# Substitutions in an antibody Fv against a cupin domain-containing protein

A surface that mixes aromatic rings, aliphatic side chains and acidic groups poses a chemical problem: a binder has to cover the nonpolar parts without leaving buried polar groups short of partners. The strands and loops of this target, a cupin domain-containing protein from Eubacteriales, presented such a surface to an antibody Fv.

Target sequence: MQLTFMSIPVGYDIGAENHPSQDQYFCVVDGDGVIYMGDSPYELFYSQPVDNGCAVLIPANIWHNLINTGNRPLKIYCIYSPIVHLPETVHWTKRDSDLEK

Starting Fv: VH: EVQLVESGGGLVQPGGSLRLSCAASGFSLETAAAHWVRQAPGKGLEWVAYIFPVVSKTDYADSVKGRFTISADTSKNTAYLQMNSLRAEDTAVYYCSRDLFVSAGQFFLLYWGQGTLVTVSS VL: DIQMTQSPSSLSASVGDRVTITCRASQAVEDYVAWYQQKPGKAPKLLIYAADNLLSGVPSRFSGSGSGTDFTLTISSLQPEDFATYYCQSGDFELTFGQGTKVEIK

Here is the predicted structure of the unmutated complex.
């Protein structure tokens, strides 16, 4: 599990990316943005506004981008985790991939 | 499928005005950046302007600042380029384009319309 | 403003030739460079983005390289459909196109 903090300047985005073997969770600490998601780096057809307290789960292997749409830095924290559980206990992936509204 | 269809080109005298339209389908103009790029006959490509409605951001090439205004009507999914004080050097095919990624500042133009010809001549 | 200077302005080549087109930025642009192909009467077609990323559906004979100020488009074995004009473009906040390189059949 990896924790990172990001501050995205006004009018900037993080760039389209995909994490093939990691789920990503982020939470907006301060600011306003739009999260884009899709199955292709060329077509991010899903979009949703996000602001303070919004949490977004991005399943492994989903293309996404986050754009600062506000008038101040968009501050988030991100948690990245592997999607694989150890086999010594029965684990069922409880990954929530329904980030839609 | 993504489509961009330009319209509004034509013949206009120097000092005149034209309004170009770019009707978008297959994506929401609200949450994407739209660009105008022009090409004078026999010449290379020149970026003109962009609009990114969700971030309320526009920008213009120096050659058109103060004369051209880009706007969007997101309810009609259409971008516009209002061209005023037209000059002979504005004669070009005008393309509407959308970037490869939804990006606020780094543009790689994947989707292009067919272009509309603007001729500025007396 | 960033200026993009392409070289050569034109070239003649035969089918099967290796073709190299270069683009120099007036200041460092990291890897924010794209390459386009344009045929007469048609809109430009994106080939490569972010210096070396080949767009899906573009033939593998096309490749890009470079970083900073010097960028290259290479066609490893020229095909008849590759005779066109090629443009580089900085993808930074204000887009700037190179002046173009016309690739003609010898």
């Amino acid at each position: 599990m990896q924790l990172t903090f990001m501050s995205i300047p006004v009018g900037y985005d993080i760039g389209a990316e995909n994490h093939p073997s990691q789920d990503q969770y982020f939470c907006v600490v301060d600011g306003d943005g739009v999260i884009y998601m899709g199955d292709s780096p060329y077509e991010l057809f899903y979009s949703q506004p996000v602001d303070n307290g919004c949490a977004v789960l991005i399943p492994a292997n989903i293309w996404h981008n986050l754009i600062n749409t506000g008038n101040r830095p968009l501050k988030i924290y991100c948690i990245y985790s592997p999607i694989v559980h150890l086999p010594e206990t029965v684990h069922w992936t409880k990954r929530d991939s329904d980030l839609e509204k | 499928e993504v489509q961009l269809v330009e319209s509004g080109g034509g013949l206009v005298q120097p000092g005149g005005s034209l309004r170009l339209s770019c009707a978008a389908s297959g994506f929401s103009l609200e949450t994407a950046a739209a660009h105008w790029v022009r090409q004078a006959p026999g010449k290379g490509l020149e970026w003109v302007a962009y609009i990114f409605p969700v971030v309320s951001k526009t920008d213009y090439a120096d050659s058109v600042k103060g004369r051209f205004t880009i706007s969007a009507d997101t309810s009609k999914n259409t971008a516009y380029l209002q061209m005023n004080s037209l000059r002979a050097e504005d004669t070009a095919v005008y393309y509407c384009s959308r970037d490869l990624f939804v990006s606020a500042g780094q543009f790689f133009l994947l989707y292009w319309g067919q272009g509309t010809l603007v001729t500025v001549s007396s | 403003d960033i200026q993009m200077t392409q070289s050569p302005s034109s070239l003649s080549a035969s089918v099967g030739d290796r073709v190299t087109i270069t683009c120099r930025a007036s200041q460092a642009v990291e890897d924010y460079v794209a390459w386009y192909q344009q045929k007469p009467g048609k809109a430009p077609k994106l080939l490569i983005y972010a210096a070396d990323n080949l767009l899906s559906g573009v033939p593998s004979r096309f490749s890009g390289s470079g970083s900073g100020t010097d960028f290259t488009l290479t066609i490893s074995s020229l095909q008849p459909e590759d005779f066109a004009t090629y443009y580089c473009q900085s993808g930074d906040f204000e887009l700037t196109f190179g002046q173009g390189t016309k690739v003609e059949i010898k």

Every structure and every gain, loss or neutral effect described here was computed rather than measured. Binder residues carry H: for the heavy chain or L: for the light chain, and target residues have no prefix. Numbering runs sequentially along each chain and follows no antibody scheme. A script made each mutant from the best design so far, and substitutions were carried forward only when the mutant improved on it.

## H:Phe101Asp

H:Phe101Asp, in CDR-H3, was predicted to be harmful. It exchanged an aromatic ring for a small carboxylate, but neither the starting Fv nor the mutant could be placed reliably on the target, so contacts offered no explanation.

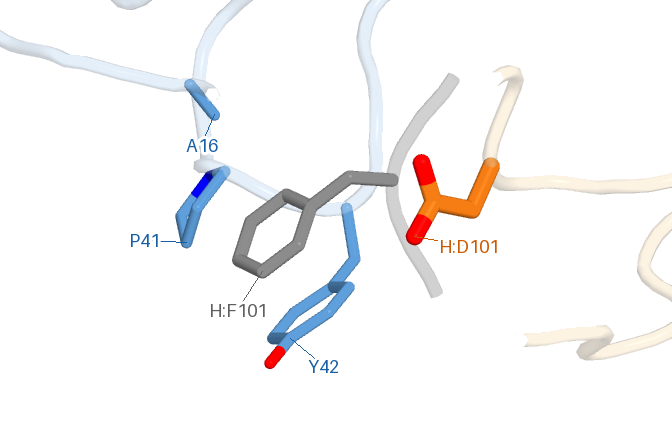
H:Phe101Asp near target Ala16, Pro41 and Tyr42, with the old side chain gray, the new one orange and target residues blue. These views use one predicted model apiece and draw its polar contacts as dashes; some don't hold up in repeat predictions, and the text doesn't count them.

## H:Phe52Leu/L:Tyr49Leu/L:Leu55Phe

Predicted affinity decreased with H:Phe52Leu/L:Tyr49Leu/L:Leu55Phe. The mutant removed rings from CDR-H2 and the light-chain framework and added one to CDR-L2. Its binding geometry remained uncertain, leaving the cause unknown.

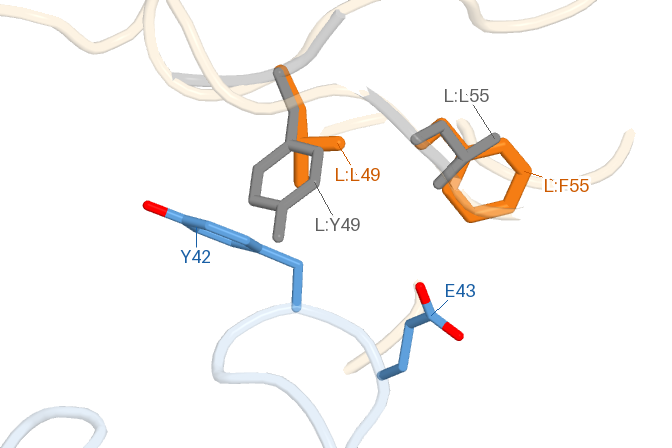
L:Tyr49Leu/L:Leu55Phe near target Tyr42 and Glu43, with the old binder superimposed on the new pose.

## H:Val102Asp/L:Tyr49Phe/L:Ser56Tyr

H:Val102Asp/L:Tyr49Phe/L:Ser56Tyr was predicted to weaken binding. It put a charge in CDR-H3, removed a framework hydroxyl and enlarged a CDR-L2 side chain. Again there was no dependable model of the complex to interpret.

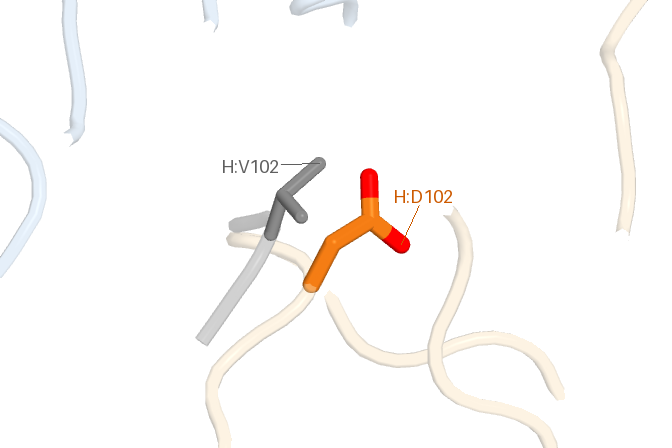
H:Val102Asp, with the old binder superimposed on the new pose and no target residue close enough to draw.

## H:Leu100Ala

H:Leu100Ala was predicted to be helpful and was carried forward. The Fv now adopted a credible pose, in which this CDR-H3 alanine just grazed target Pro41 and Tyr42. Since the methyl group contributed so little contact, the likely benefit was room for the target loop to approach.

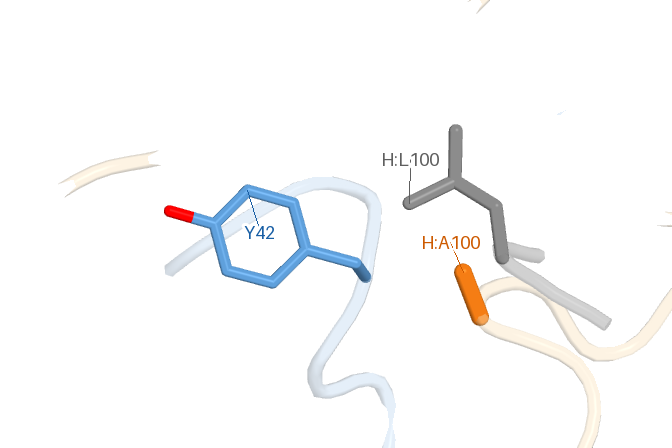
H:Leu100Ala beside target Tyr42.

## H:Thr31Tyr

With H:Thr31Tyr in CDR-H1, predicted affinity increased, and the tyrosine was kept. Threonine had rested against target Tyr36 and formed a backbone hydrogen bond to it. Tyrosine preserved both interactions and also reached Val34 and Ser47, suggesting that a broad ring covered these strands better than a short, branched side chain.

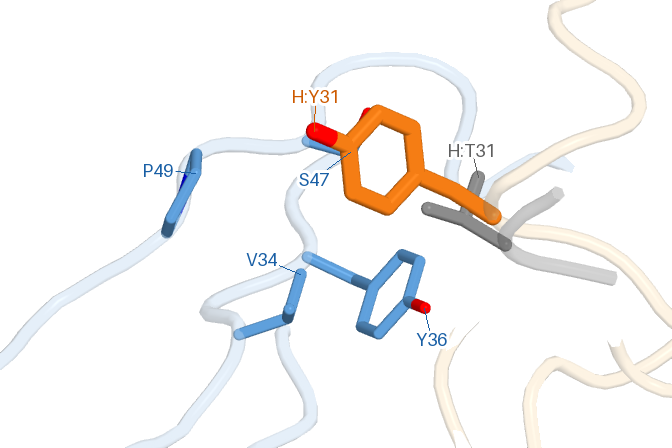
H:Thr31Tyr with target Val34, Tyr36, Ser47 and Pro49.

## H:Val55Ile

H:Val55Ile was predicted to be harmless but brought no clear gain, so it was not retained. Both side chains lay against target Ile67 and Thr69, and the extra carbon in CDR-H2 found no new partner. Elsewhere, H:Ala100 settled against Tyr42 without evident benefit.

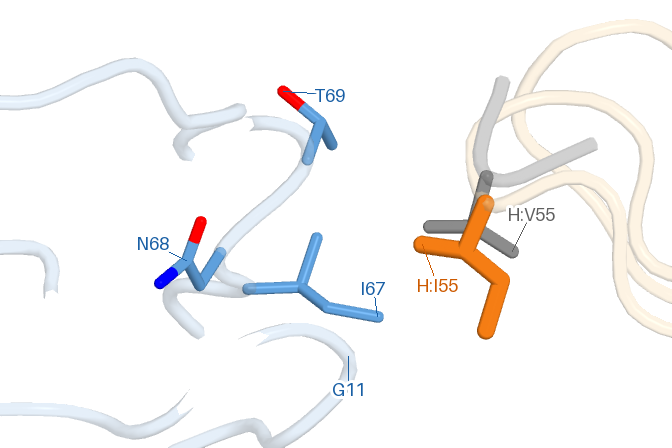
H:Val55Ile with target Gly11, Ile67, Asn68 and Thr69.

## H:Arg98Trp

Predicted binding was weaker with H:Arg98Trp, at the base of CDR-H3. Arginine had leaned on target Phe45, whereas tryptophan made no lasting target contact. The rigid indole perhaps could not follow the path of the flexible arginine. New contacts from H:Phe27 to Phe45 and from H:Tyr111 to Glu43 did not compensate.

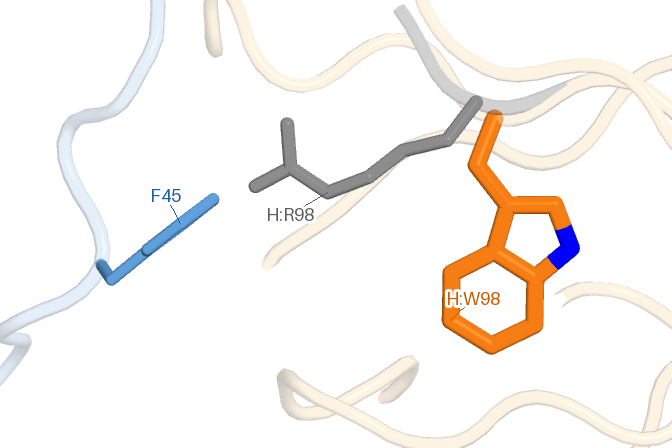
H:Arg98Trp beside target Phe45.

## H:Val55Ile/H:Ala104Leu/L:Leu55Ile

H:Val55Ile/H:Ala104Leu/L:Leu55Ile was predicted to strengthen binding and became the best design so far. In CDR-H3, H:Leu104 kept alanine's packing and backbone hydrogen bond with target Asp13 while extending over Gly11 and Tyr12. H:Ile55 touched Thr69 but no longer Ile67, L:Ile55 stayed against Tyr42, and H:Ala100 gained contact with that ring.

Wider coverage by H:Leu104 was a plausible cause, especially as H:Val55Ile had been neutral alone, but no mutant isolated it.

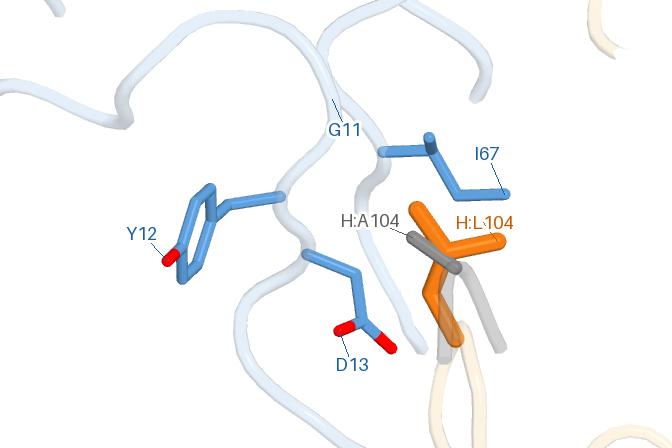
H:Ala104Leu with target Gly11, Tyr12, Asp13 and Ile67.

## H:Tyr31His/H:Ala100Leu/L:Ser56Tyr

For H:Tyr31His/H:Ala100Leu/L:Ser56Tyr, predicted affinity was lower. Histidine retained tyrosine's partners and added a hydrogen bond to target Ser47, and H:Leu100 still met Tyr42. However, L:Tyr56 lost serine's backbone hydrogen bond to Tyr42, while contact with Phe45 passed from H:Tyr111 to H:Phe27. Crowding around Tyr42 would fit the earlier preference for H:Ala100, although the three effects could not be separated.

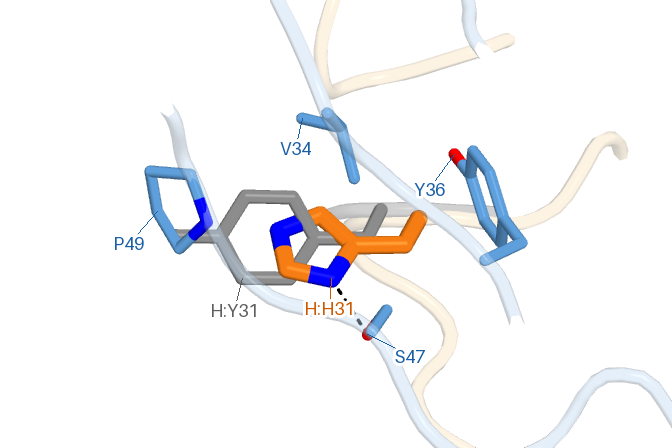
H:Tyr31His with target Val34, Tyr36, Ser47 and Pro49.

## H:Glu30Tyr/H:Thr58Ile/H:Phe101Leu

Predicted binding was stronger with H:Glu30Tyr/H:Thr58Ile/H:Phe101Leu, and all three substitutions were kept. Neither H:30 in CDR-H1 nor H:58 in CDR-H2 engaged the target consistently, before or after. H:Phe101 had touched target Tyr36, Asn65 and Ile67, while the smaller leucine retained only Tyr36. The contacts therefore did not explain the gain.

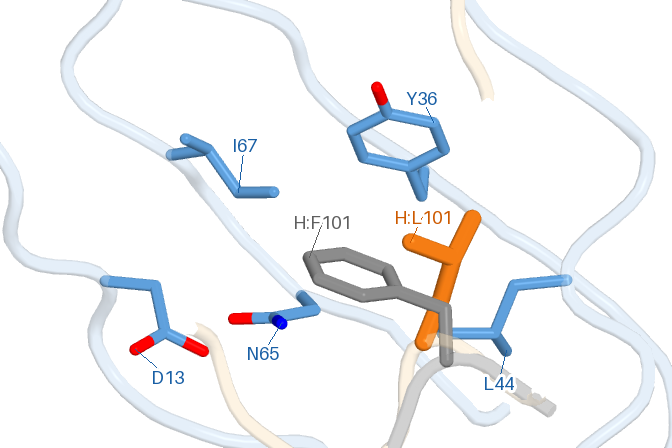
H:Phe101Leu with target Asp13, Tyr36, Leu44, Asn65 and Ile67.

## H:Leu101Ile/H:Leu104Phe/L:Ile55Thr

H:Leu101Ile/H:Leu104Phe/L:Ile55Thr was predicted to be very harmful. Isoleucine, which branches closer to the backbone than leucine, only brushed target Tyr36 and its neighbours. H:Phe104 held Gly11 and Asp13 but lost Tyr12, and L:Thr55 offered Tyr42 a smaller, more polar surface. H:Tyr111 also lost its hydrogen bond to Glu43. Poorer fit at several places may have added up.

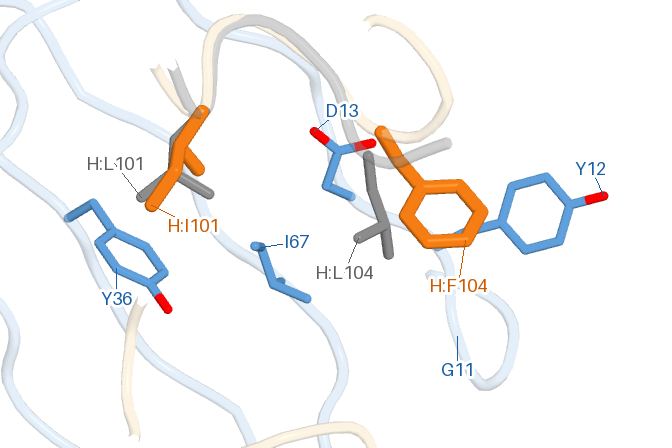
H:Leu101Ile/H:Leu104Phe with target Gly11, Tyr12, Asp13, Tyr36 and Ile67.

## H:Phe52Tyr/H:Leu104Ser/L:Ser56Thr

With H:Phe52Tyr/H:Leu104Ser/L:Ser56Thr, predicted affinity decreased sharply. Yet each new residue added a hydrogen bond: H:Tyr52 to target Tyr36, H:Ser104 to Asp13 and L:Thr56 to Tyr42. Meanwhile, serine gave up leucine's coverage of Gly11 and Tyr12. Polar groups must shed water to bond across an interface, so the new bonds may have been worth less than the lost packing.

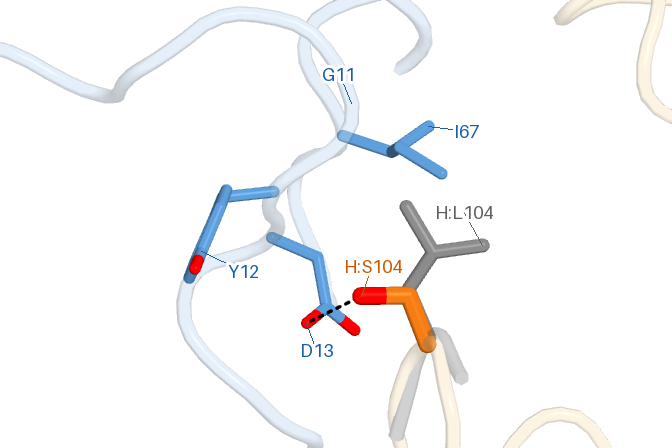
H:Leu104Ser with target Gly11, Tyr12, Asp13 and Ile67.

## H:Lys57Arg/L:Val33Leu/L:Leu95Pro

H:Lys57Arg/L:Val33Leu/L:Leu95Pro left predicted affinity about the same and was set aside. These positions, in CDR-H2, CDR-L1 and CDR-L3, had no persistent target contact in either design. Elsewhere, H:Leu101 reached target Ile67 and H:Ser103 formed a hydrogen bond to Asp13, while H:Leu104 lost Gly11.

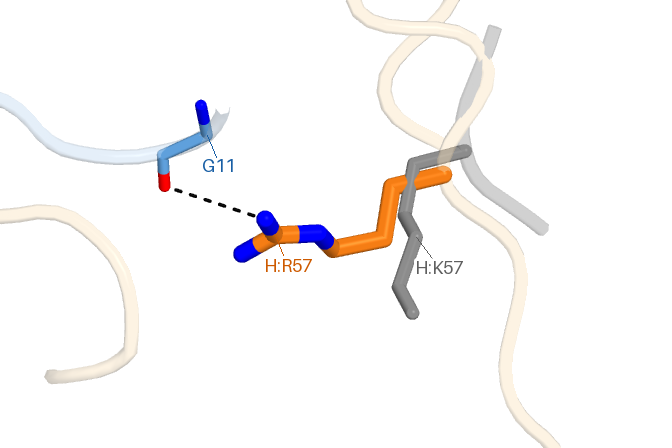
H:Lys57Arg near target Gly11.

## H:Arg98Tyr/H:Ala100Leu/L:Ser56Trp

H:Arg98Tyr/H:Ala100Leu/L:Ser56Trp was predicted to weaken binding. The partners were unchanged and gave no explanation: H:98 still touched target Phe45, H:100 still touched Tyr42, and L:56 kept its backbone hydrogen bond to Tyr42. The result was nevertheless consistent with limited room around that tyrosine.

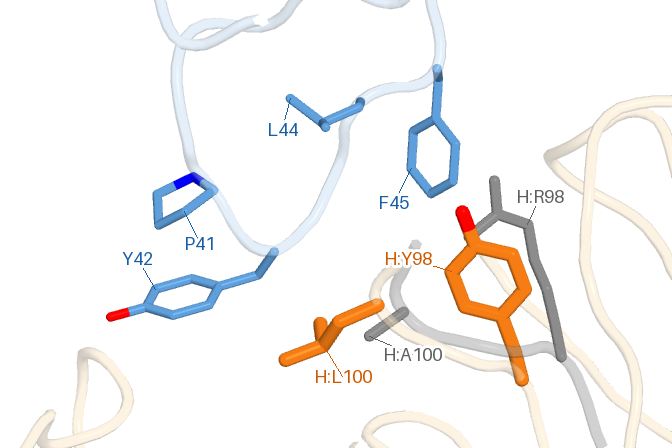
H:Arg98Tyr/H:Ala100Leu with target Pro41, Tyr42, Leu44 and Phe45.

## H:Ile55Ala/H:Val102Pro/H:Tyr111Met

Predicted affinity was lower for H:Ile55Ala/H:Val102Pro/H:Tyr111Met. H:Val102 had shared a main-chain hydrogen bond with target Ala16 and rested on Tyr42. Proline, which lacks an amide hydrogen and constrains the backbone, instead touched Tyr36 and made a backbone hydrogen bond to Asn65.

H:Met111 lost tyrosine's interactions with Glu43 and Phe45, and H:Ala55 scarcely reached Thr69. Despite some new contacts elsewhere, H:Leu101 left Tyr36 and H:Leu104 lost its bond to Asp13, suggesting an unfavorable rearrangement of CDR-H3.

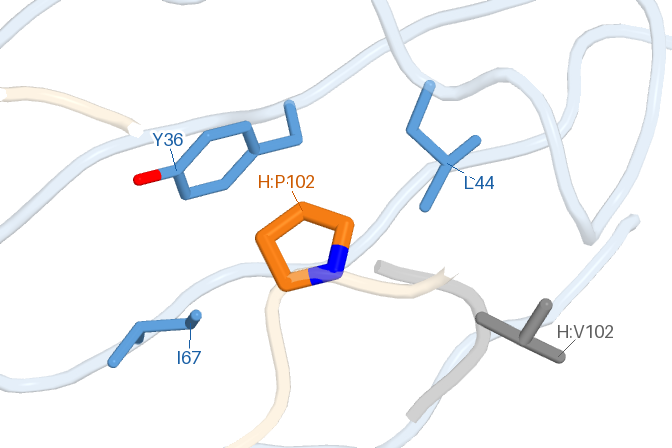
H:Val102Pro with target Tyr36, Leu44 and Ile67, with the old binder superimposed on the new pose.

## H:Ala33Gly

H:Ala33Gly, in CDR-H1, was predicted to be harmful. Neither residue made sustained contact with the target, although H:Leu104 lost its contact with Gly11. Removing the methyl group may have loosened the binder's own loops, an indirect effect that the contacts could not establish.

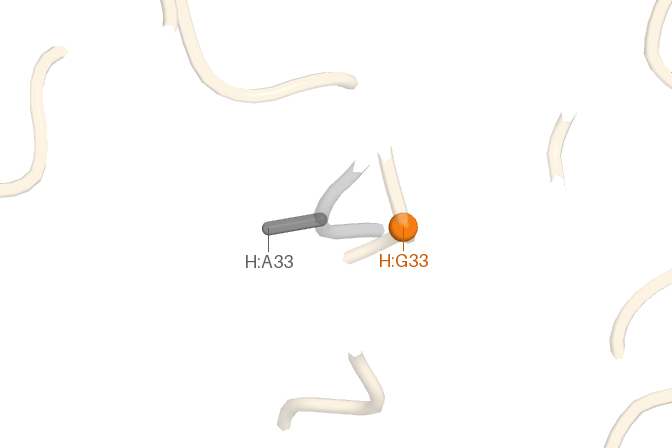
H:Ala33Gly, with the old binder superimposed on the new pose and no target residue within drawing range.

## H:Ala32Lys/H:Phe108Tyr/L:Leu95Pro

Predicted affinity increased with H:Ala32Lys/H:Phe108Tyr/L:Leu95Pro, which became the best design so far. Where alanine had found no stable partner, H:Lys32 reached from CDR-H1 to hydrogen-bond with the backbone of target Leu44. A long side chain ending in an amine suits a distant carbonyl, so this bond may have helped, though it was not tested alone. H:108 and L:95 still lacked regular target contact.

H:Val2 and H:Arg98 lost their packing with Phe45. The shifts at H:Leu101, H:Ser103 and H:Leu104 repeated those in the neutral mutant containing L:Leu95Pro, making them a less likely explanation.

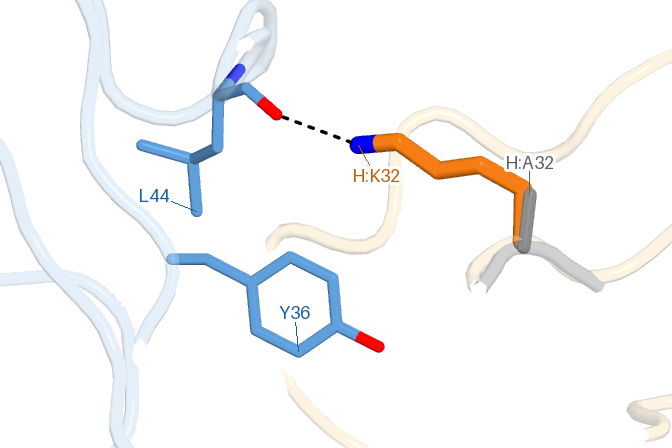
H:Ala32Lys with target Tyr36 and Leu44.

## L:Asp31Asn/L:Asp52Ser/L:Phe93Glu

L:Asp31Asn/L:Asp52Ser/L:Phe93Glu was predicted to be roughly neutral and was not kept. It removed negative charges from CDR-L1 and CDR-L2 and added one to CDR-L3. None of these residues, old or new, held on to the target, which probably explained the tolerance.

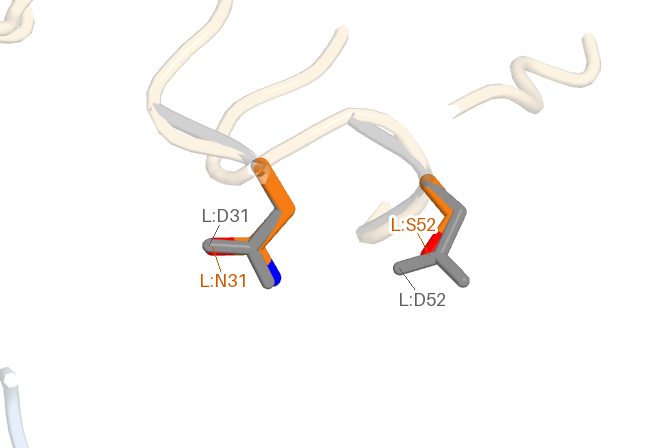
L:Asp31Asn/L:Asp52Ser, with the old binder superimposed on the new pose and no target residue near enough to show.

## The resulting design

The best design overall was the one produced by H:Ala32Lys/H:Phe108Tyr/L:Leu95Pro. It also carried H:Leu100Ala, H:Thr31Tyr, H:Val55Ile/H:Ala104Leu/L:Leu55Ile and H:Glu30Tyr/H:Thr58Ile/H:Phe101Leu. Its predicted binding was far stronger than that of the starting Fv, and its interface was modelled with confidence.

Final Fv: VH: EVQLVESGGGLVQPGGSLRLSCAASGFSLYYKAAHWVRQAPGKGLEWVAYIFPVISKIDYADSVKGRFTISADTSKNTAYLQMNSLRAEDTAVYYCSRDALVSLGQFYLLYWGQGTLVTVSS VL: DIQMTQSPSSLSASVGDRVTITCRASQAVEDYVAWYQQKPGKAPKLLIYAADNLISGVPSRFSGSGSGTDFTLTISSLQPEDFATYYCQSGDFEPTFGQGTKVEIK

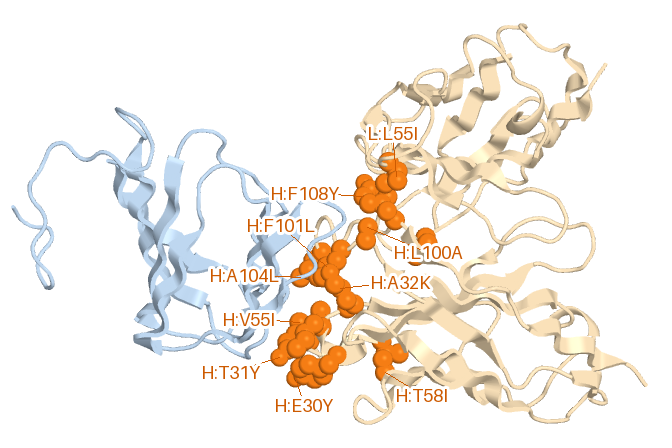
The whole final complex, with the target pale blue, the binder pale orange and side chains that differ from the start as orange spheres.

## What this target wants from a binder

The predictions favored an interface led by the heavy chain. On the target's strands, they favored a broad aromatic ring at H:31 over Val34, Tyr36 and Ser47. Nonpolar side chains continued that cover, with H:Leu101 on Tyr36 and Ile67, H:Phe52 on Ile67, and H:Val54 and H:Ile55 on Thr69.

Around target Tyr42, the favored arrangement combined a small H:Ala100 with packing from H:Val102, H:Leu110, L:Tyr49 and L:Ile55, plus a backbone hydrogen bond from L:Ser56. Over Tyr12 and Asp13 it placed leucine at H:104, although that position was only ever varied alongside others.

Polar partners completed the modelled interface. H:Ser103 and the H:Leu104 backbone bonded to target Asp13, the H:Val102 backbone to Ala16, and H:Lys32 to the Leu44 backbone. Glu43 received a salt bridge from H:Arg98 and a hydrogen bond from H:Tyr111.

Single substitutions argued against leucine at H:100, tryptophan at H:98, glycine at H:33 and, without a reliable pose, aspartate at H:101. Combined substitutions argued less directly against large rings at L:56, proline at H:102, and giving up well-fitted nonpolar packing for extra hydrogen bonds.